# Side-chain preferences of a minibinder against the BAR domain of Rho guanine nucleotide exchange factor 38

A lone phenylalanine sits among the leucines, alanines and prolines of a helical surface on the BAR domain of human Rho guanine nucleotide exchange factor 38, with charged and polar residues nearby. This surface was the target site for a 68-residue minibinder with three helices. The structures and binding effects described here are plausible, but all were computed and none was measured.

Target sequence: LKILTRGESQVKDNTFNREEKLFRALEKTVRLCVKNISLCLQHIQDAMPLALQSVMDLQEISYNKDDEMDYSETLSNALNSCHDFASHLQRLILTPLSALLSLFPGPHKLIQKRYDKLLDCNSYLQRSTGEESDLAKKEYEALNAQLVEELQAFNQAARKILLNCLCSFITLLRDLMLVAQQAYSTLVPMPLLVSSISEIQNQVLEEIQN

Starting binder: MTEAERRLKRFIDDSLADPRREIASGASKHPEGDAALAENLELLGELHDRADRLMDDGLTPEERERPK

In the starting model, the binder's second helix supplied most of the interface. Its Leu37, Leu43, Leu44 and Leu47 covered a nonpolar stretch of the target that included Leu92, Leu100, Leu103, Phe154 and Ile161. Binder Asp34, Arg50 and Glu63 formed salt bridges with target Arg91, Glu150 and Lys113, respectively. Each variant was made from the running best and compared with it.

## Gly33Asp/Glu39Tyr/Arg50Thr

With Gly33Asp/Glu39Tyr/Arg50Thr, computed binding went down sharply. The variant could not be placed reliably on the target, so only the original contacts of these second-helix residues offered clues. Gly33 had lain just beside target Leu92, Glu39 had hydrogen-bonded to target Asn164, and Arg50 had paired with target Glu150. Threonine cannot form that salt bridge, and aspartate may be unwelcome beside a leucine, but the three effects could not be separated.

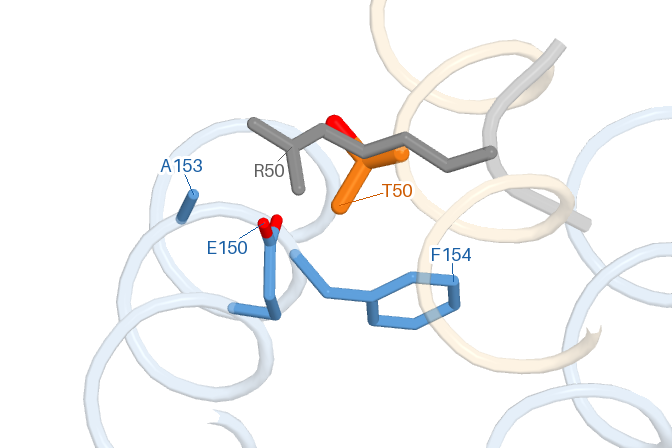
Arg50Thr beside target Glu150, Ala153 and Phe154, with the old side chain in gray, the new one in orange and the target's residues in blue. Dashes in these pictures mark polar contacts in a single prediction; the text counts only contacts that most of the models share.

## Leu8Tyr/Leu47Tyr/Met55Gln

The Leu8Tyr/Leu47Tyr/Met55Gln substitutions were expected to hurt binding. In the second helix, Leu47 had rested against target Leu103, Phe154 and Ala157; tyrosine lost Ala157, and the binder shifted. Tyr8, in the first helix, only grazed target Leu103, while Gln55 gave up a faint contact with target Lys109. A larger, hydroxyl-bearing ring may have fitted poorly at position 47, although that substitution was not tested alone.

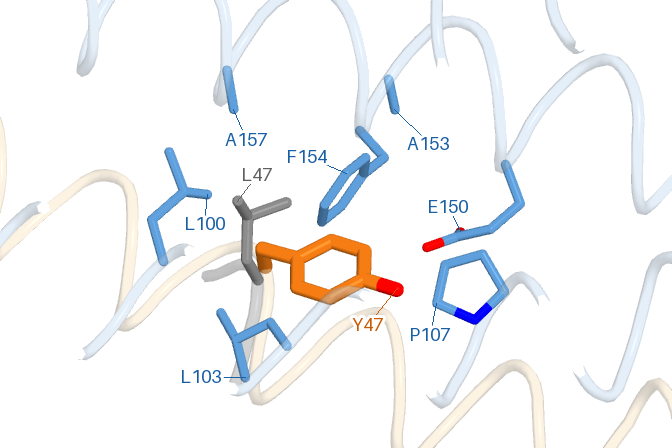
Leu47Tyr among target residues including Leu103, Phe154 and Ala157.

## Glu39His

Computed binding went down with Glu39His alone. The glutamate had lain along target Lys160 and hydrogen-bonded to target Asn164, whereas histidine scarcely reached either. The binder also shifted, separating its Leu43 from target Ala157 and its Leu47 from target Leu103. A flexible acid probably suited the neighbouring lysine and amide better than a mostly neutral ring.

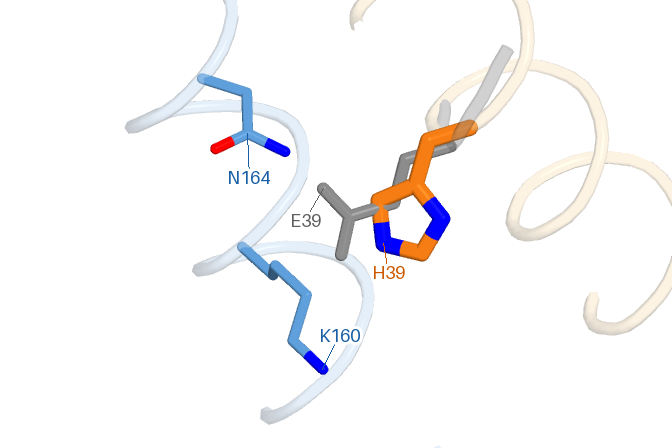
Glu39His beside target Lys160 and Asn164.

## Ala36Asn/Leu41Phe/Ala51Ile

Ala36Asn/Leu41Phe/Ala51Ile sent computed binding up by a large margin and replaced the starting design as the running best. All three second-helix positions had previously made little or no contact. Asn36 now hydrogen-bonded to target Ser168 and the backbone of target Asn164. Phe41 lay against target Thr95 and Pro96, and Ile51 reached target Leu103, Pro107 and Phe154. In the first helix, Leu8 and Phe11 also gained contacts with target Ala99 and Thr95, respectively.

The gain plausibly came from matching an amide to polar partners and larger hydrophobic groups to uncovered nonpolar surface, though no single substitution could be credited.

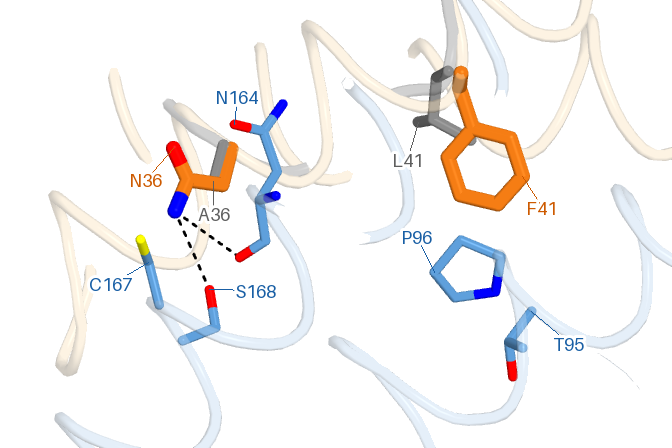
Ala36Asn and Leu41Phe with target Thr95, Pro96, Asn164, Cys167 and Ser168.

## His30Tyr/Arg50Met/Asp57Ser

For His30Tyr/Arg50Met/Asp57Ser, computed binding probably went down. In the loop before the second helix, Tyr30 exchanged histidine's hydrogen bond to target His88 for one to target Asp175 and added contacts with target Leu92 and Thr171. Ser57 gained a hydrogen bond to target Gln146. Met50 touched target Glu150 and Phe154 but could not keep the salt bridge. That loss, along with the withdrawal of binder Leu8 from its patch, may have outweighed the new contacts.

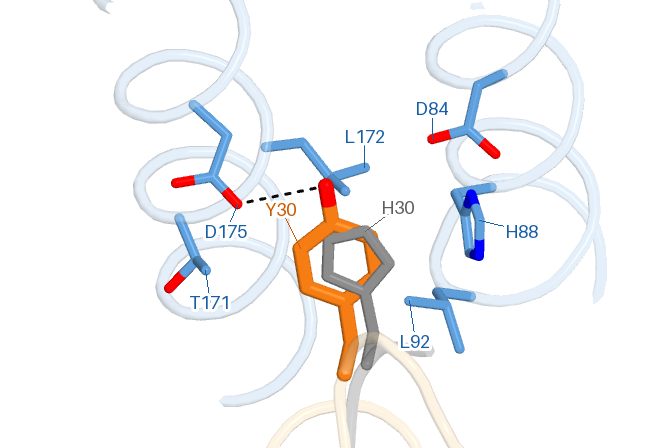
His30Tyr near target His88, Leu92, Thr171, Leu172 and Asp175.

## Asn36His/Leu37Trp/Arg64Trp

A large drop in computed binding followed Asn36His/Leu37Trp/Arg64Trp. His36 still hydrogen-bonded to target Asn164 but no longer to Ser168. Trp37 kept only target Leu92, where leucine had also reached Arg91 and Pro96. In the third helix, Trp64 lost a backbone hydrogen bond to target Lys109 and spread over a patch including target Leu110, Leu143 and Leu147. This broad contact did not rescue the variant, perhaps because the bulkier residues at 36 and 37 disturbed the seating of the second helix.

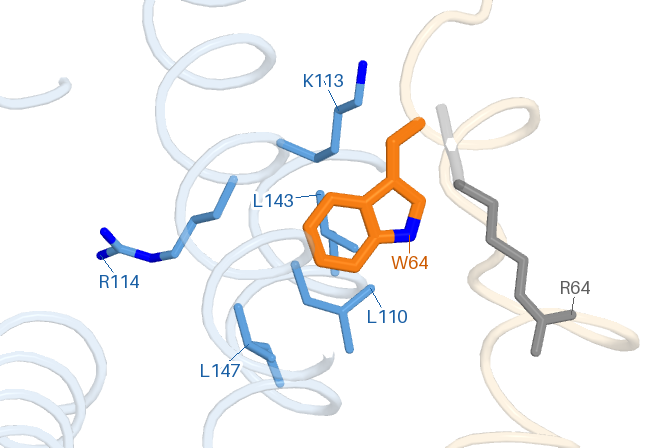
Arg64Trp with target Leu110, Lys113, Arg114, Leu143 and Leu147, the old binder laid onto the new pose.

## Leu8Trp

Leu8Trp left computed binding about level and was not carried forward. The first-helix leucine had touched target Ala99, Ser102 and Leu103, and tryptophan retained Ala99 and Leu103, while contacts elsewhere were both gained and lost. The position appeared to tolerate a larger hydrophobic side chain without profiting from it.

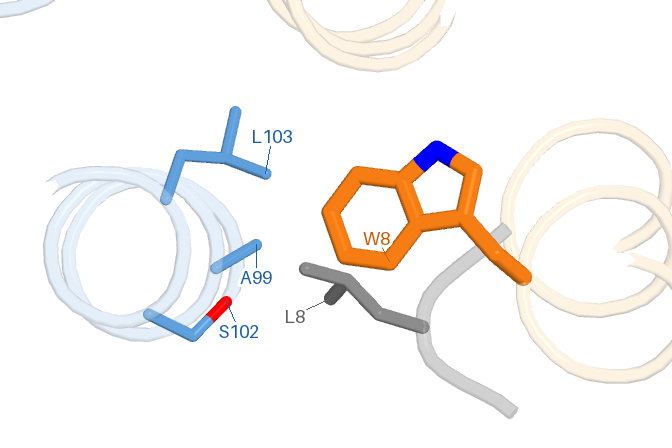
Leu8Trp beside target Ala99, Ser102 and Leu103.

## His30Asn/Asp34Leu/Leu37Ala

Together, His30Asn/Asp34Leu/Leu37Ala were expected to hurt. Asn30 stayed against target His88 but lost the hydrogen bond to it and the contact with target Leu172. Leu34 could not form a salt bridge with target Arg91, and Ala37 reached only target Leu92. Nearby, binder Asn36 loosened its hold on target Asn164. The smaller side chains at 30 and 37 probably left this end of the interface underfilled.

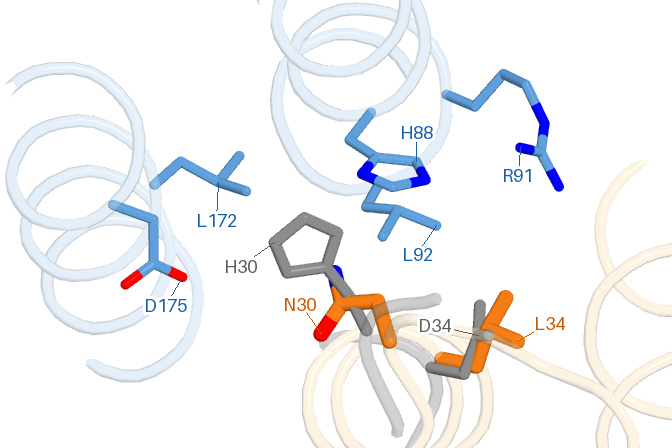
His30Asn and Asp34Leu with target His88, Arg91, Leu92, Leu172 and Asp175.

## Glu63Asp

With Glu63Asp, computed binding went down steeply. Both acids lay against target Lys113 and formed a salt bridge with it, so the local contacts did not explain the result. Far from this third-helix position, binder Leu8 left target Ala99, Ser102 and Leu103, and the first helix instead met target Pro49 and Met56. Shortening the side chain by one methylene may have favored a different arrangement, but that link was uncertain.

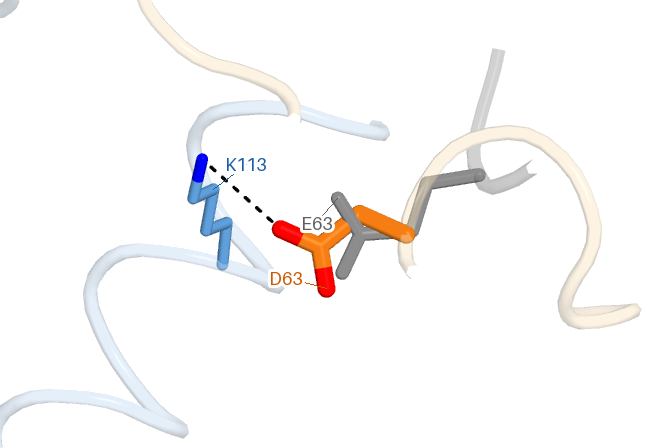
Glu63Asp beside target Lys113.

## Lys29Thr/Asn40Ile/Arg50Asn

Lys29Thr/Asn40Ile/Arg50Asn was expected to hurt binding greatly, and it yielded no trustworthy model of the complex. Loop residue Lys29 had made no lasting contact. Asn40, however, had sat against target Ile161 and hydrogen-bonded to target Asn164, a bond that an isoleucine side chain cannot make. Asn50 removed the charge that paired with target Glu150. Every replacement of Arg50 thus came in a variant that fared worse or probably worse, though always alongside other substitutions.

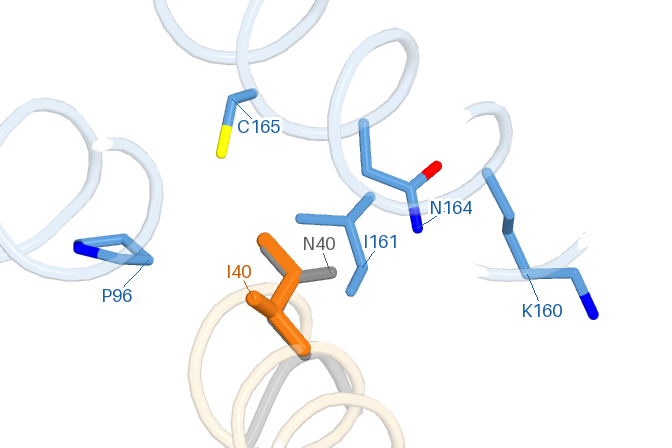
Asn40Ile among target Pro96, Lys160, Ile161, Asn164 and Cys165.

## Asp34Leu

On its own, Asp34Leu made no appreciable difference to computed binding, and the aspartate was retained. Leucine only brushed target Arg91 and Leu92, but binder Glu22 took up a salt bridge with Arg91, possibly compensating for the one lost. This suggested that the earlier decline with His30Asn/Asp34Leu/Leu37Ala owed more to position 30, position 37 or both.

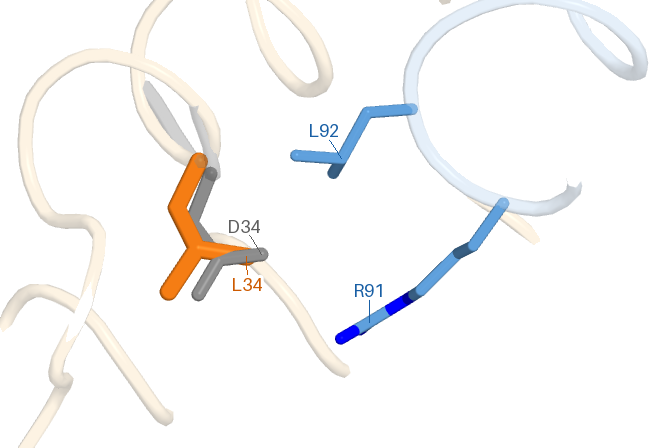
Asp34Leu beside target Arg91 and Leu92.

## Ile51Leu

Computed binding went up with Ile51Leu, which became the running best. Both isomers touched target Leu103, Pro107 and Phe154, so the gain was not explained by new partners. Leucine branches farther from the backbone and generally favors helices more than isoleucine does; it may have steadied the second helix or fitted the same patch more comfortably.

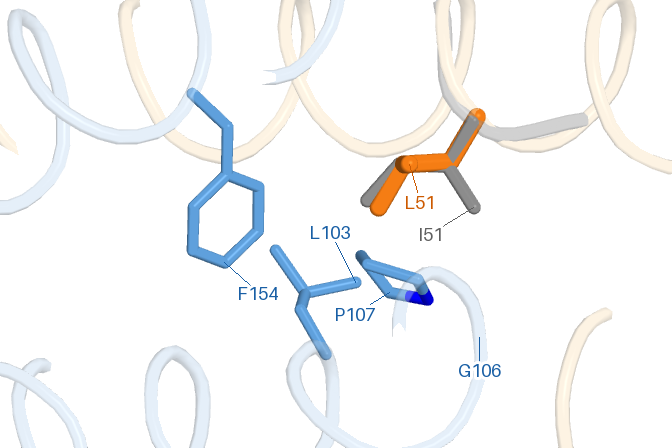
Ile51Leu with target Leu103, Gly106, Pro107 and Phe154.

## Leu51Val

Leu51Val brought computed binding down. Valine kept target Pro107 and Phe154 but fell short of Leu103, and binder Leu8 again left its patch. Valine is shorter than leucine and, like isoleucine, branches at the beta carbon. Both comparisons were therefore consistent with a preference for leucine's shape and helix-forming tendency.

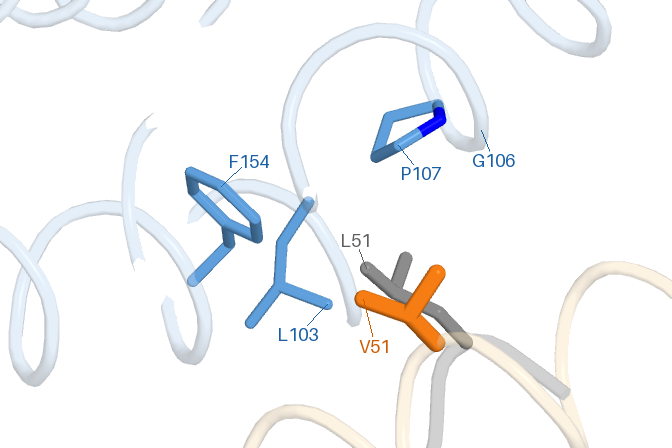
Leu51Val with target Leu103, Gly106, Pro107 and Phe154.

## Gly33Ala/Leu54Met/Gly58Tyr

The combination Gly33Ala/Leu54Met/Gly58Tyr was expected to help and was carried forward as the running best. Near the start of the second helix, Ala33 settled against target Leu92, which glycine had hardly touched. At the other end, Met54 kept leucine's contacts with target Leu110, Gln146 and Glu150 and added Leu147. Tyr58 traded glycine's backbone hydrogen bond to target Lys113 for contact with target Leu143 and a hydrogen bond to Gln146.

Fuller coverage at both ends, and perhaps a stiffer helix with fewer glycines, could account for the gain, although binder Leu51 lost touch with target Leu103. The individual contributions remained unresolved.

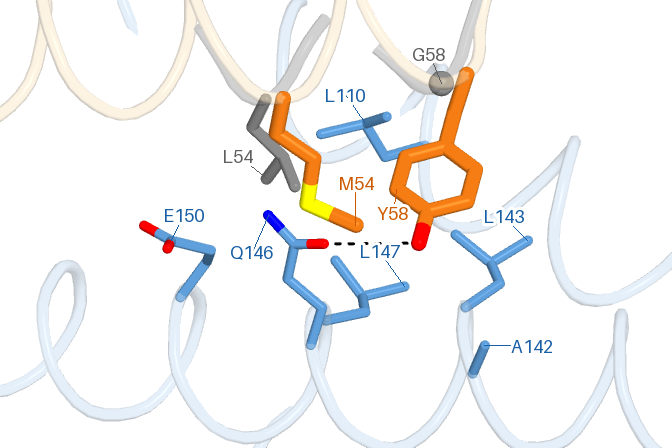
Leu54Met and Gly58Tyr near target Leu110, Leu143, Gln146, Leu147 and Glu150.

## Arg6Glu

Computed binding went down after Arg6Glu. Neither residue at this first-helix position made sustained contact with the target, so direct contacts gave no explanation. Elsewhere, binder Asp18 lost its salt bridge with target Arg91, and binder Glu39 moved off target Lys160. Reversing the charge may have acted indirectly, through the electrostatics of an already acidic binder.

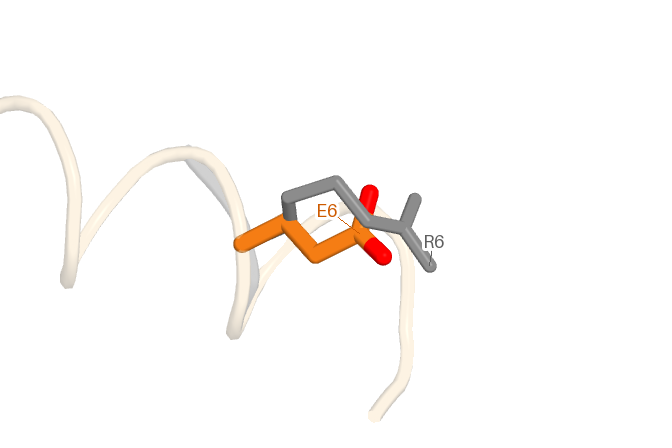
Arg6Glu, with no target residue close enough to be drawn.

## Asp34Tyr/Leu44Phe/Met54Phe

Asp34Tyr/Leu44Phe/Met54Phe drove computed binding far down, and the binder adopted a different pose. Leu44 had nestled among target Pro96, Ala99, Leu100 and Ile161. Phe44 instead lay near target Leu110 and Leu147, in the region Met54 had covered, while Phe54 took over much of Leu44's former site. Tyr34 lost the salt bridge to target Arg91 and found no stable partner. One reading was that the rings did not fit the original arrangement, though no substitution was isolated.

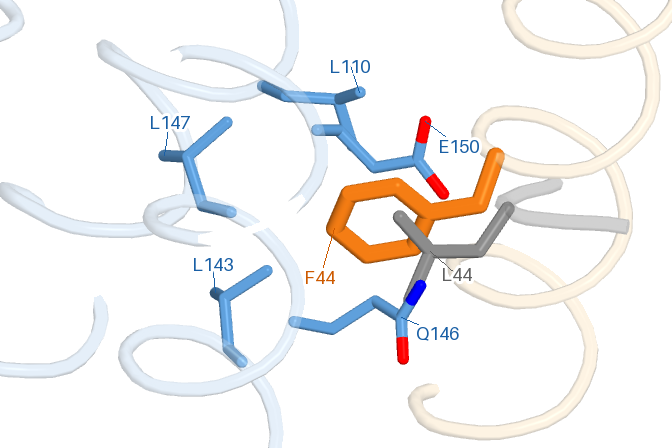
Leu44Phe with target Leu110, Leu143, Gln146, Leu147 and Glu150, the old binder laid onto the new pose.

## The resulting design and the preferences of the site

The best design overall carried Gly33Ala/Ala36Asn/Leu41Phe/Ala51Leu/Leu54Met/Gly58Tyr. Its predicted binding was far better than that of the start, and its interface was modelled with confidence.

Final binder: MTEAERRLKRFIDDSLADPRREIASGASKHPEADANLAENFELLGELHDRLDRMMDDYLTPEERERPK

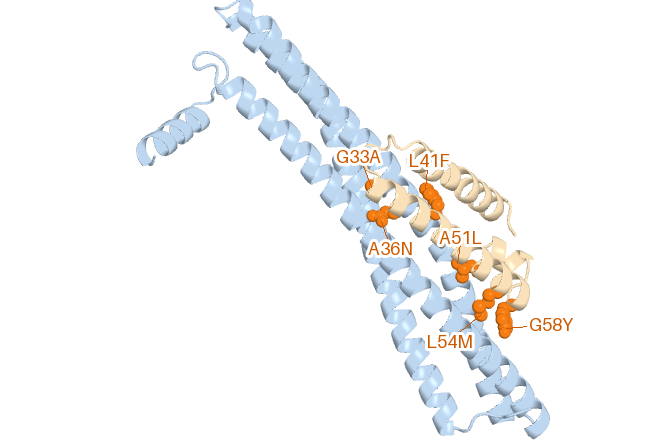
The whole final complex, with the target in pale blue, the binder in pale orange and the side chains that differ from the start as orange spheres.

The predictions favored a long second helix with a continuous hydrophobic face. Binder Leu37, Phe41, Leu43, Leu44, Leu47 and Leu51 covered the target from Leu92 and Pro96 across Ile161 and Leu103 to Pro107 and Phe154, with leucine preferred to isoleucine or valine at 51. Binder Ala33, Met54 and Tyr58 extended that face at both ends, and position 8 in the first helix accepted either leucine or tryptophan.

Around this core, the models favored matched polar groups: binder Asn36, Glu39 and Asn40 around target Asn164, binder His30 by target His88, binder Arg50 opposite target Glu150, and glutamate rather than aspartate at binder position 63, opposite target Lys113. The salt bridge from binder Asp34 appeared replaceable. The clearest substitutions to avoid were Glu39His, Glu63Asp, Leu51Val and Arg6Glu, each of which lowered computed binding on its own. Less directly, the combined variants argued against aromatic rings at binder positions 37, 44, 47 and 54, and against giving up Asn40 or Arg50.